# Side-chain variation in a nanobody designed against an ABM domain-containing protein

The target was an ABM domain-containing protein from Eubacteriales, of which the sequence used may represent a single domain.

Target sequence: MHEITLIVKYFIKDDMLNEFLAVLKNNGFPEVVQSENGCIEYNYFVPAFGKENVVVLIEKWESEKLQKEHLNTPHMQKMKTFKDSFVEKTTVEIF

Starting nanobody (VHH) sequence: QWQLVESGGGLVQAGGSLRLSCTASGFIFNIVLEAWYRQTAGNEREWVAFINKGGDTDNAKSVKGRFTISRDNAKNTVYLQMNSLKPEDTAVYYCATFRPLTRRKVKKHWGQGTPVTVSS

Predicted starting complex, target first:
């Protein structure tokens, strides 16, 4: 199985960025994911300049199978329940 | 024409309990998220708990296991049950609602605040 890389963009609702980041931090992200089996990279990036409410997540996994297992972890299931409160739209590119 | 009204604050001894209420009066729709925040003198408001539209909750680590946010939709009321109170919990507690203005824009609405003092 080959490594896969995902670039995920979260388009955050206006004025919800701080709340989104707070829930992530409170639930141990990104570190809780970085500790998962098969996680090579899992990092959030926020624009340094401008007014865009986009959070970029770059993930790298040892395999597609391990990335799919990641989606079923308890911490990912919890974040899924809150995502729609903060995020207007999500895009995913897989390499 | 609507407003958020907090109640239930007061003076309590350490180890005690209080239940805060936040009731929406008037006309209110389409809540994205409801929350409790608190503020001590000289500091910014800090997040305490969130409850989403579906009833899922998250609590700040400093209050986890002691405070519980809940909602009664029939009464348009959000609660914060505070147990095992500590002097460090002394603050003015604010409820907030987050309402969609557009698909992308959200408006925060704050209550007036209810003071809580926890004596040692």
């Amino acid at each position: 199985m080959h490594e896969i890389t995902l670039i995920v963009k979260y388009f955050i609702k206006d004025d919800m960025l701080n709340e989104f980041l707070a829930v992530l931090k409170n639930n141990g992200f990104p570190e809780v994911v970085q500790s998962e089996n098969g996680c090579i990279e899992y990092n959030y990036f926020v624009p340094a300049f401008g007014k865009e409410n986009v959070v970029v997540l770059i993930e790298k996994w040892e395999s597609e199978k391990l990335q799919k297992e990641h989606l079923n972890t308890p911490h990912m299931q919890k974040m899924k329940t809150f995502k729609d409160s903060f995020v207007e739209k999500t895009t995913v590119e897989i390499f | 024409q609507w407003q958020l009204v907090e109640s239930g604050g007061g003076l309590v001894q350490a180890g005690g309990s209080l239940r805060l209420s936040c009731t929406a009066s008037g006309f209110i729709f389409n809540i994205v998220l409801e929350a409790w925040y608190r503020q001590t003198a000289g500091n910014e408001r800090e997040w305490v708990a969130f409850i989403n539209k579906g009833g899922d909750t998250d609590n700040a680590k400093s209050v986890k296991g002691r405070f519980t946010i809940s909602r009664d939709n029939a009464k348009n009321t959000v609660y914060l049950q505070m147990n095992s109170l500590k002097p460090e919990d002394t603050a003015v507690y604010y409820c907030a609602t987050f309402r969609p203005l557009t698909r992308r824009k959200v408006k925060k609405h704050w209550g007036q605040g209810t003071p809580v003092t926890v004596s040692s």

The target site was largely helical, combining the nonpolar Ala22, Val23, Phe82 and Phe86 with the polar Glu19, Asn26, Asn27, Lys78, Thr81 and Ser85. A loop supplied Lys13, Asp14, Asp15 and Met16, and a strand supplied Glu88. Numbering runs sequentially along each chain and follows no antibody scheme. All structures and outcomes described here were computed, and none was measured.

1. L33Q, in CDR1, was predicted to weaken binding. Leu33 had rested against the target's Phe82 and Phe86, whereas the mutant could not be placed reliably. A polar amide was probably a poor partner for these aromatic rings, and leucine was kept.

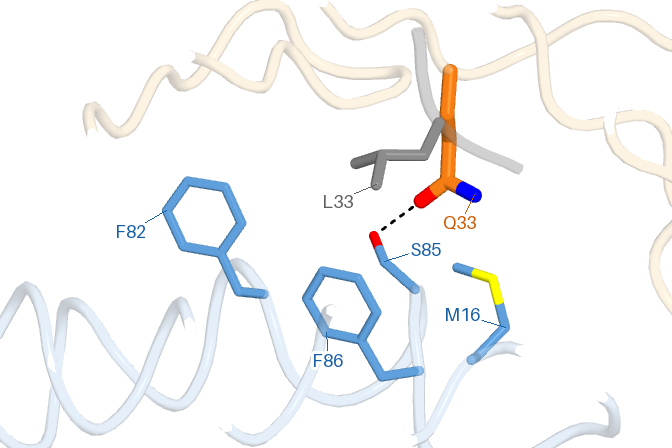
L33Q is shown with target Met16, Phe82, Ser85 and Phe86, with the old side chain gray, the new one orange and target residues blue. In every panel, a dashed line is a polar contact in that particular model; the description keeps to bonds found in a majority of the models.

2. With D58N, in CDR2, computed binding went down. Asp58 had formed a salt bridge with target Lys78, hydrogen-bonded to Asn26 and Asn27, and touched Phe82. Removing its charge may have mattered, but without a dependable model of the mutant complex the cause stayed uncertain. Aspartate was retained.

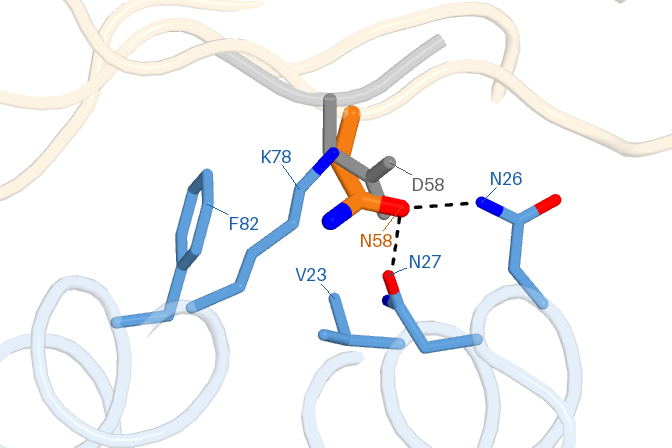
D58N is shown with target Asn26, Asn27, Lys78 and Phe82.

3. N52G, also in CDR2, was predicted to be severely damaging and was discarded. Asn52 had hydrogen-bonded to the backbone of target Thr81 and lain against Phe82. No trustworthy arrangement emerged for the mutant, but removing the side chain plausibly left a gap and loosened the loop.

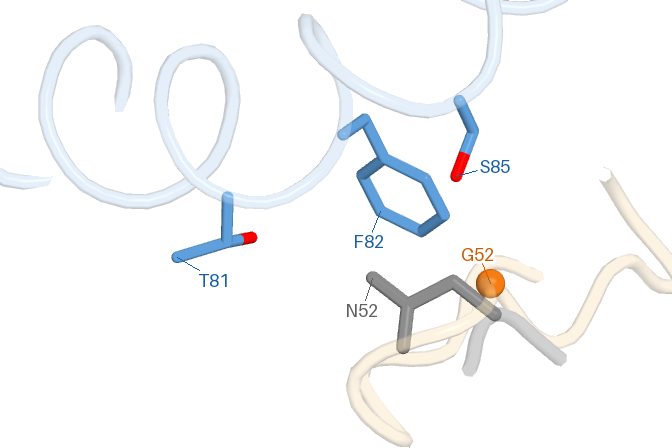
N52G is shown with target Thr81, Phe82 and Ser85.

4. F98M, in CDR3, lowered predicted affinity, so the starting design stood. Phe98 had covered the target's Met16 and Glu19. Flexible methionine may have replaced the flat ring poorly, although the mutant's placement was too uncertain to confirm this.

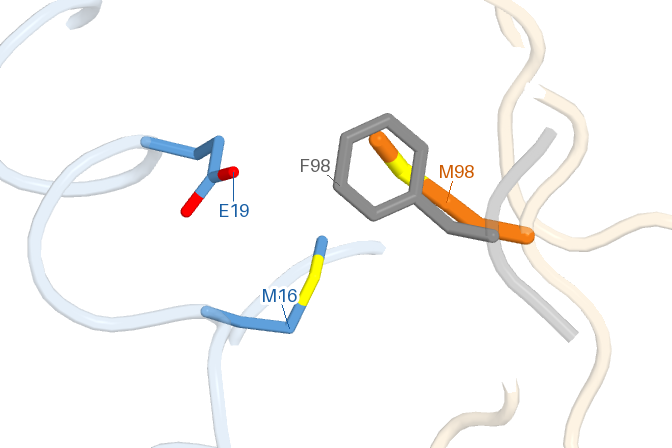
F98M is shown with target Met16 and Glu19.

5. P100E, in CDR3, was predicted to strengthen binding and gave the best design so far. Proline had made no lasting target contact, whereas glutamate formed a salt bridge with target Lys13, a likely source of the gain. Among other shifts, binder Arg103 acquired a hydrogen bond to the backbone of target Glu88, while binder Arg104 lost its salt bridge to that residue.

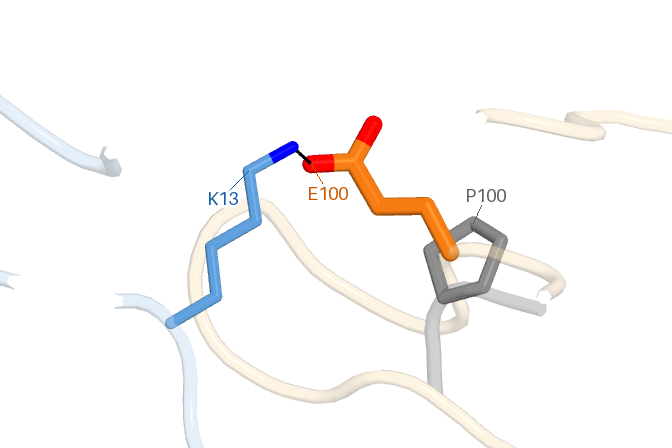
P100E is shown with target Lys13.

6. R103N, in CDR3, left computed binding about the same and was not adopted. Arg103 had bonded to target Glu88 but also held its positive charge near target Lys13. Asparagine scarcely reached either, so relief of repulsion may have offset the lost contact.

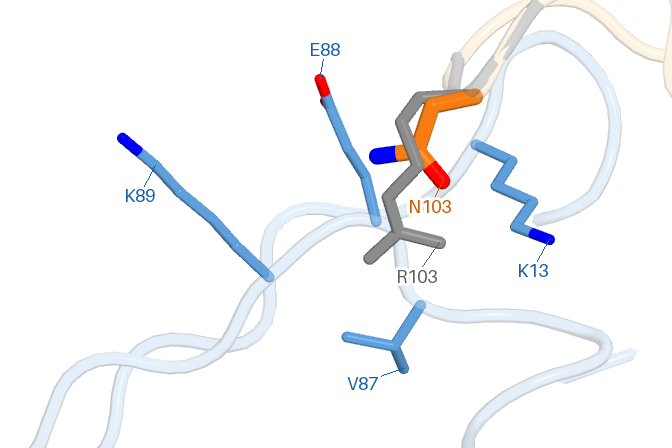
R103N is shown with target Lys13, Val87, Glu88 and Lys89.

7. The CDR3 double mutant V106M/K108R was predicted to bind worse and was set aside. Met106 still touched target Lys13 and Met16, and Arg108 preserved the bonds to target Glu19 and the Asp15 backbone. Losses appeared elsewhere, including the contact of binder Phe98 with target Glu19. The larger side chains may have disturbed their neighbours, but neither could be blamed individually.

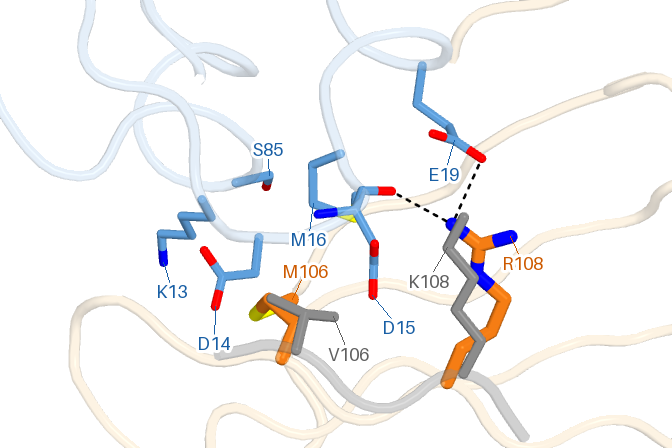
V106M/K108R is shown with target Lys13, Asp15, Met16 and Glu19.

8. With V32I, in CDR1, predicted affinity rose, and the mutation was carried forward alongside P100E. Isoleucine kept valine's backbone hydrogen bond to target Ser85 and added packing against Ser85 and Lys13. Its extra carbon probably filled space that valine could not reach.

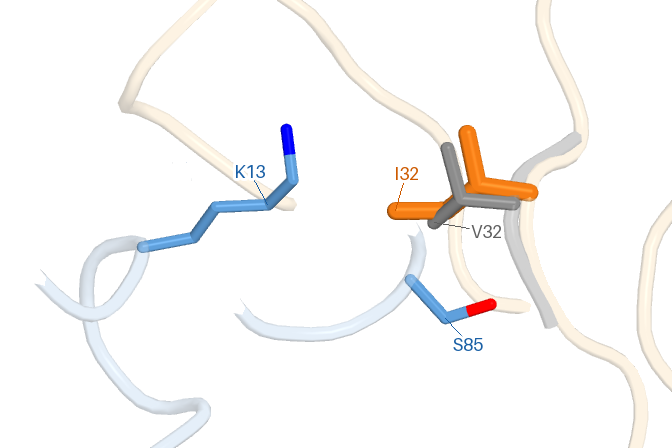
V32I is shown with target Lys13 and Ser85.

9. D56L, in CDR2, sent computed binding sharply down and was rejected. Aspartate had contacted target Thr81 and Phe82, but leucine reached only Thr81. Binder Leu33 also parted from target Phe82, and binder Ile32 lost its bond to target Ser85. The bulkier, nonpolar residue may have unsettled the fit along this helix.

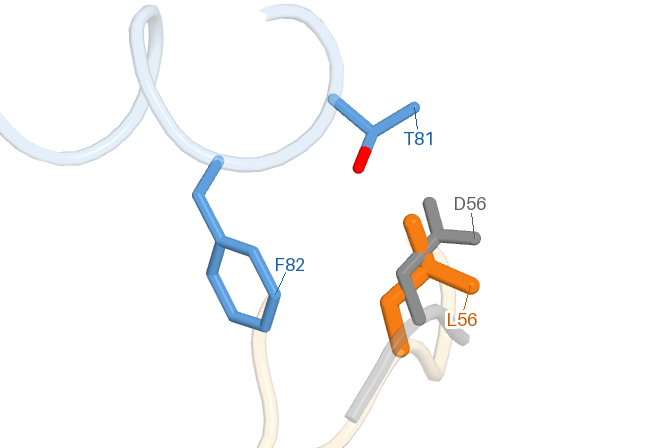
D56L is shown with target Thr81 and Phe82.

10. D58Q was predicted to be tolerated, with no clear gain, so Asp58 remained. Glutamine gave up the bonds to target Lys78 and Asn26, kept those contacts made with Asn27 and Phe82, and reached Val23. New links from the backbone of binder Thr57 to target Lys78, and from binder Lys105 to target Asp14, may have compensated. Charge at position 58 thus appeared dispensable here, suggesting that its loss alone did not explain step 2.

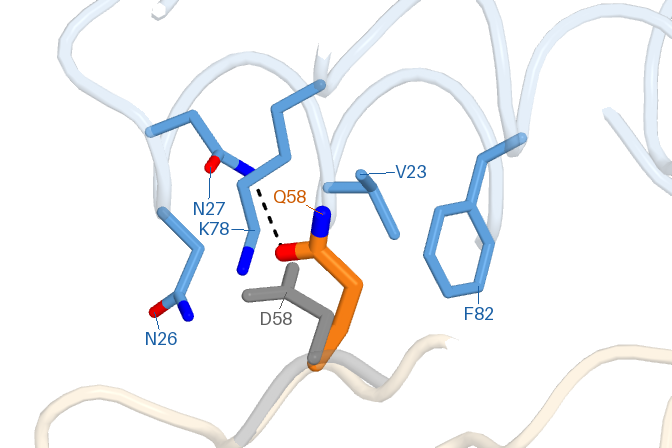
D58Q is shown with target Val23, Asn26, Asn27, Lys78 and Phe82.

11. N52I was predicted to weaken binding and was not kept. Isoleucine still met target Phe82 but could not reproduce the hydrogen bond to the Thr81 backbone, and binder Leu33 lost contact with target Phe82. The branched side chain apparently sacrificed a polar bond without reaching any new partner.

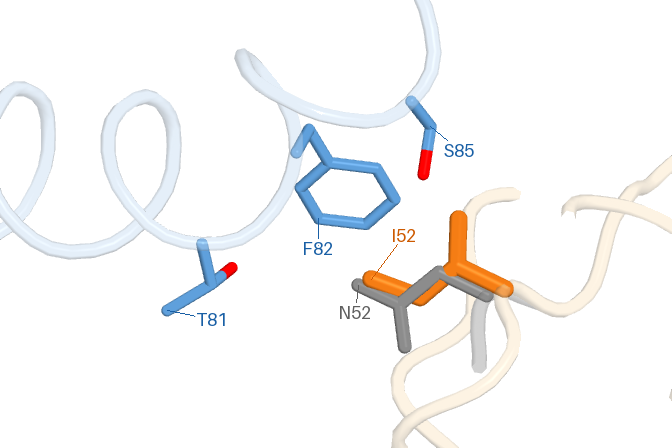
N52I is shown with target Thr81, Phe82 and Ser85.

12. After F50H, in CDR2, predicted affinity fell, and phenylalanine stayed. Phe50 had spanned target Glu19, Val23 and Phe86, whereas histidine touched only Phe82. The hydrogen bond from binder framework Tyr37 to target Glu19 also disappeared. A smaller, more polar ring seemed ill suited to this mostly hydrophobic patch.

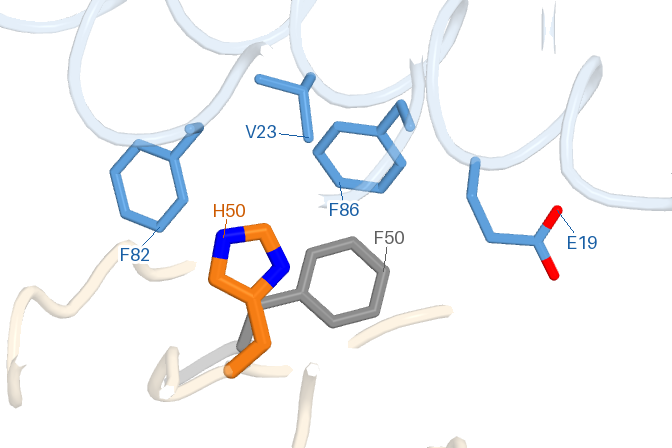
F50H is shown with target Glu19, Val23, Phe82 and Phe86.

13. N52Y/N59L, in CDR2, was predicted to be advantageous and became the best design so far. Tyr52 lacked the bond to target Thr81 but extended across Phe82, Ser85 and Phe86, while Leu59 kept the backbone hydrogen bond to target Asn26. Binder framework Trp47 gained contacts with target Ala22 and Val23, although CDR1 lost some of its own. Broader aromatic packing was a plausible explanation, but this step did not separate the two mutations.

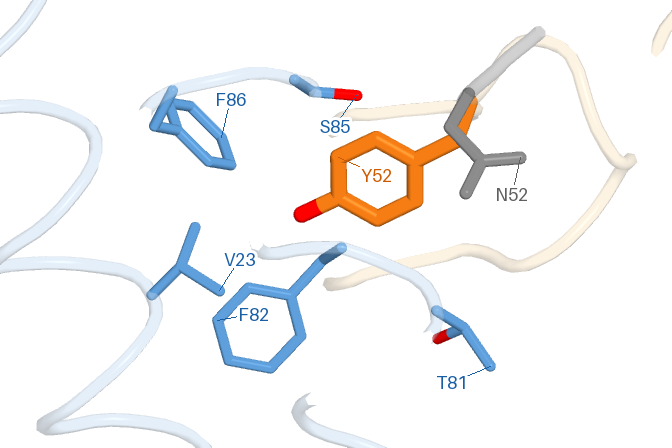
N52Y is shown with target Val23, Thr81, Phe82, Ser85 and Phe86.

14. L59Y made little difference to predicted affinity, and leucine was retained. Leu59 had bonded through its backbone to target Asn26, which tyrosine only grazed. The side chain at this position probably contributed little to the interface.

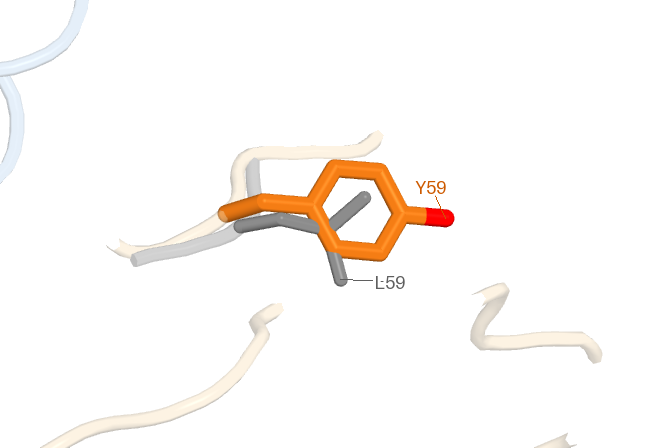
L59Y is shown with no target residue close enough to be drawn.

15. R104Y/K108H, in CDR3, was predicted to be damaging and was dropped. Tyr104 preserved the backbone-to-backbone bond with target Asp14 and the contact with Glu88, but no longer packed against Asp14. His108 still touched target Asp15 but lost both the bond to its backbone and the salt bridge to Glu19. Removing positive charge opposite this acidic surface was probably costly, though each mutation's share was unresolved.

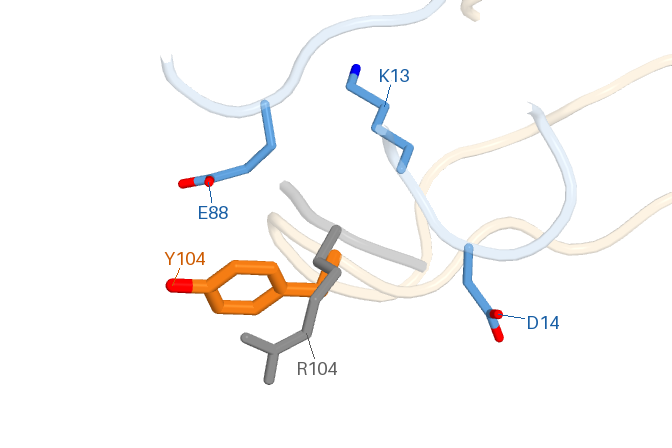
R104Y is shown with target Lys13, Asp14 and Glu88.

16. With Y52N/E100A, computed binding went down, leaving the best design so far unchanged. Asn52 recovered its bond to target Thr81 but did not reach Ser85 or Phe86, and Ala100 could not pair with target Lys13. Either loss, or both, could have been responsible.

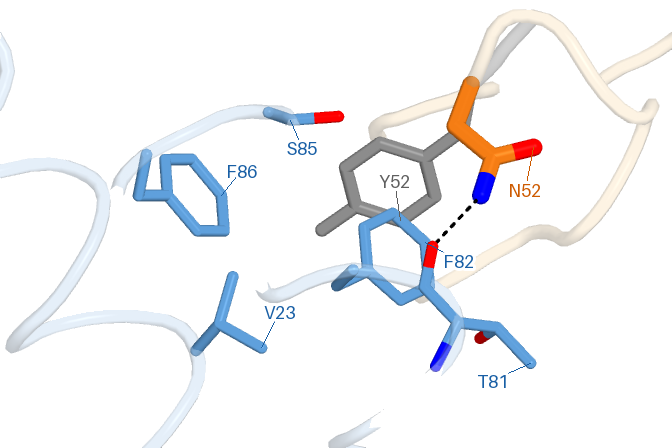
Y52N is shown with target Val23, Thr81, Phe82, Ser85 and Phe86.

The best design overall came from step 13 and carried V32I/N52Y/N59L/P100E. It was predicted to bind far better than the starting design, and its interface was modelled with confidence.

Final sequence: QWQLVESGGGLVQAGGSLRLSCTASGFIFNIILEAWYRQTAGNEREWVAFIYKGGDTDLAKSVKGRFTISRDNAKNTVYLQMNSLKPEDTAVYYCATFRELTRRKVKKHWGQGTPVTVSS

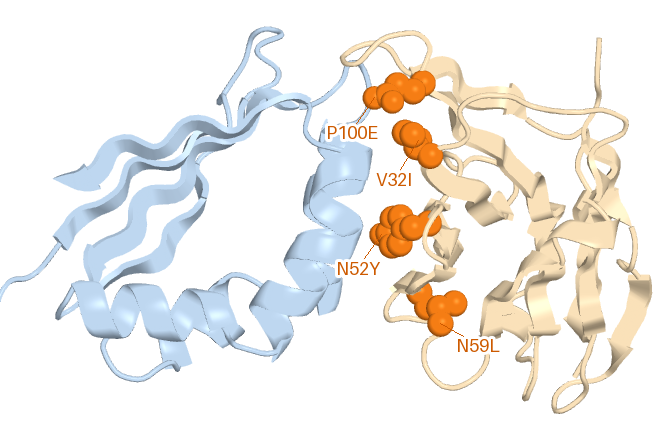
The whole final complex is shown with the target pale blue, the binder pale orange and the side chains that differ from the start as orange spheres.

Taken together, the predictions favored a binder that covered the target's Val23, Phe82 and Phe86 with hydrophobic and aromatic side chains, supplied by Leu33, Trp47, Phe50 and Tyr52, the last introduced together with Leu59. They also favored isoleucine over valine at binder position 32, and phenylalanine at 98 against target Met16. Around this core they preferred complementary charges, with binder Glu100 facing target Lys13, and binder Arg104 and Lys108, tested jointly, facing the target's Asp14, Asp15 and Glu19. Aspartate suited binder position 56, position 58 accepted aspartate or glutamine, and positions 59 and 103 showed some latitude. The predictions argued against polar replacements at 33 and 50, glycine or isoleucine at 52, leucine at 56, asparagine at 58, methionine at 98, and enlarging 106 and 108 together.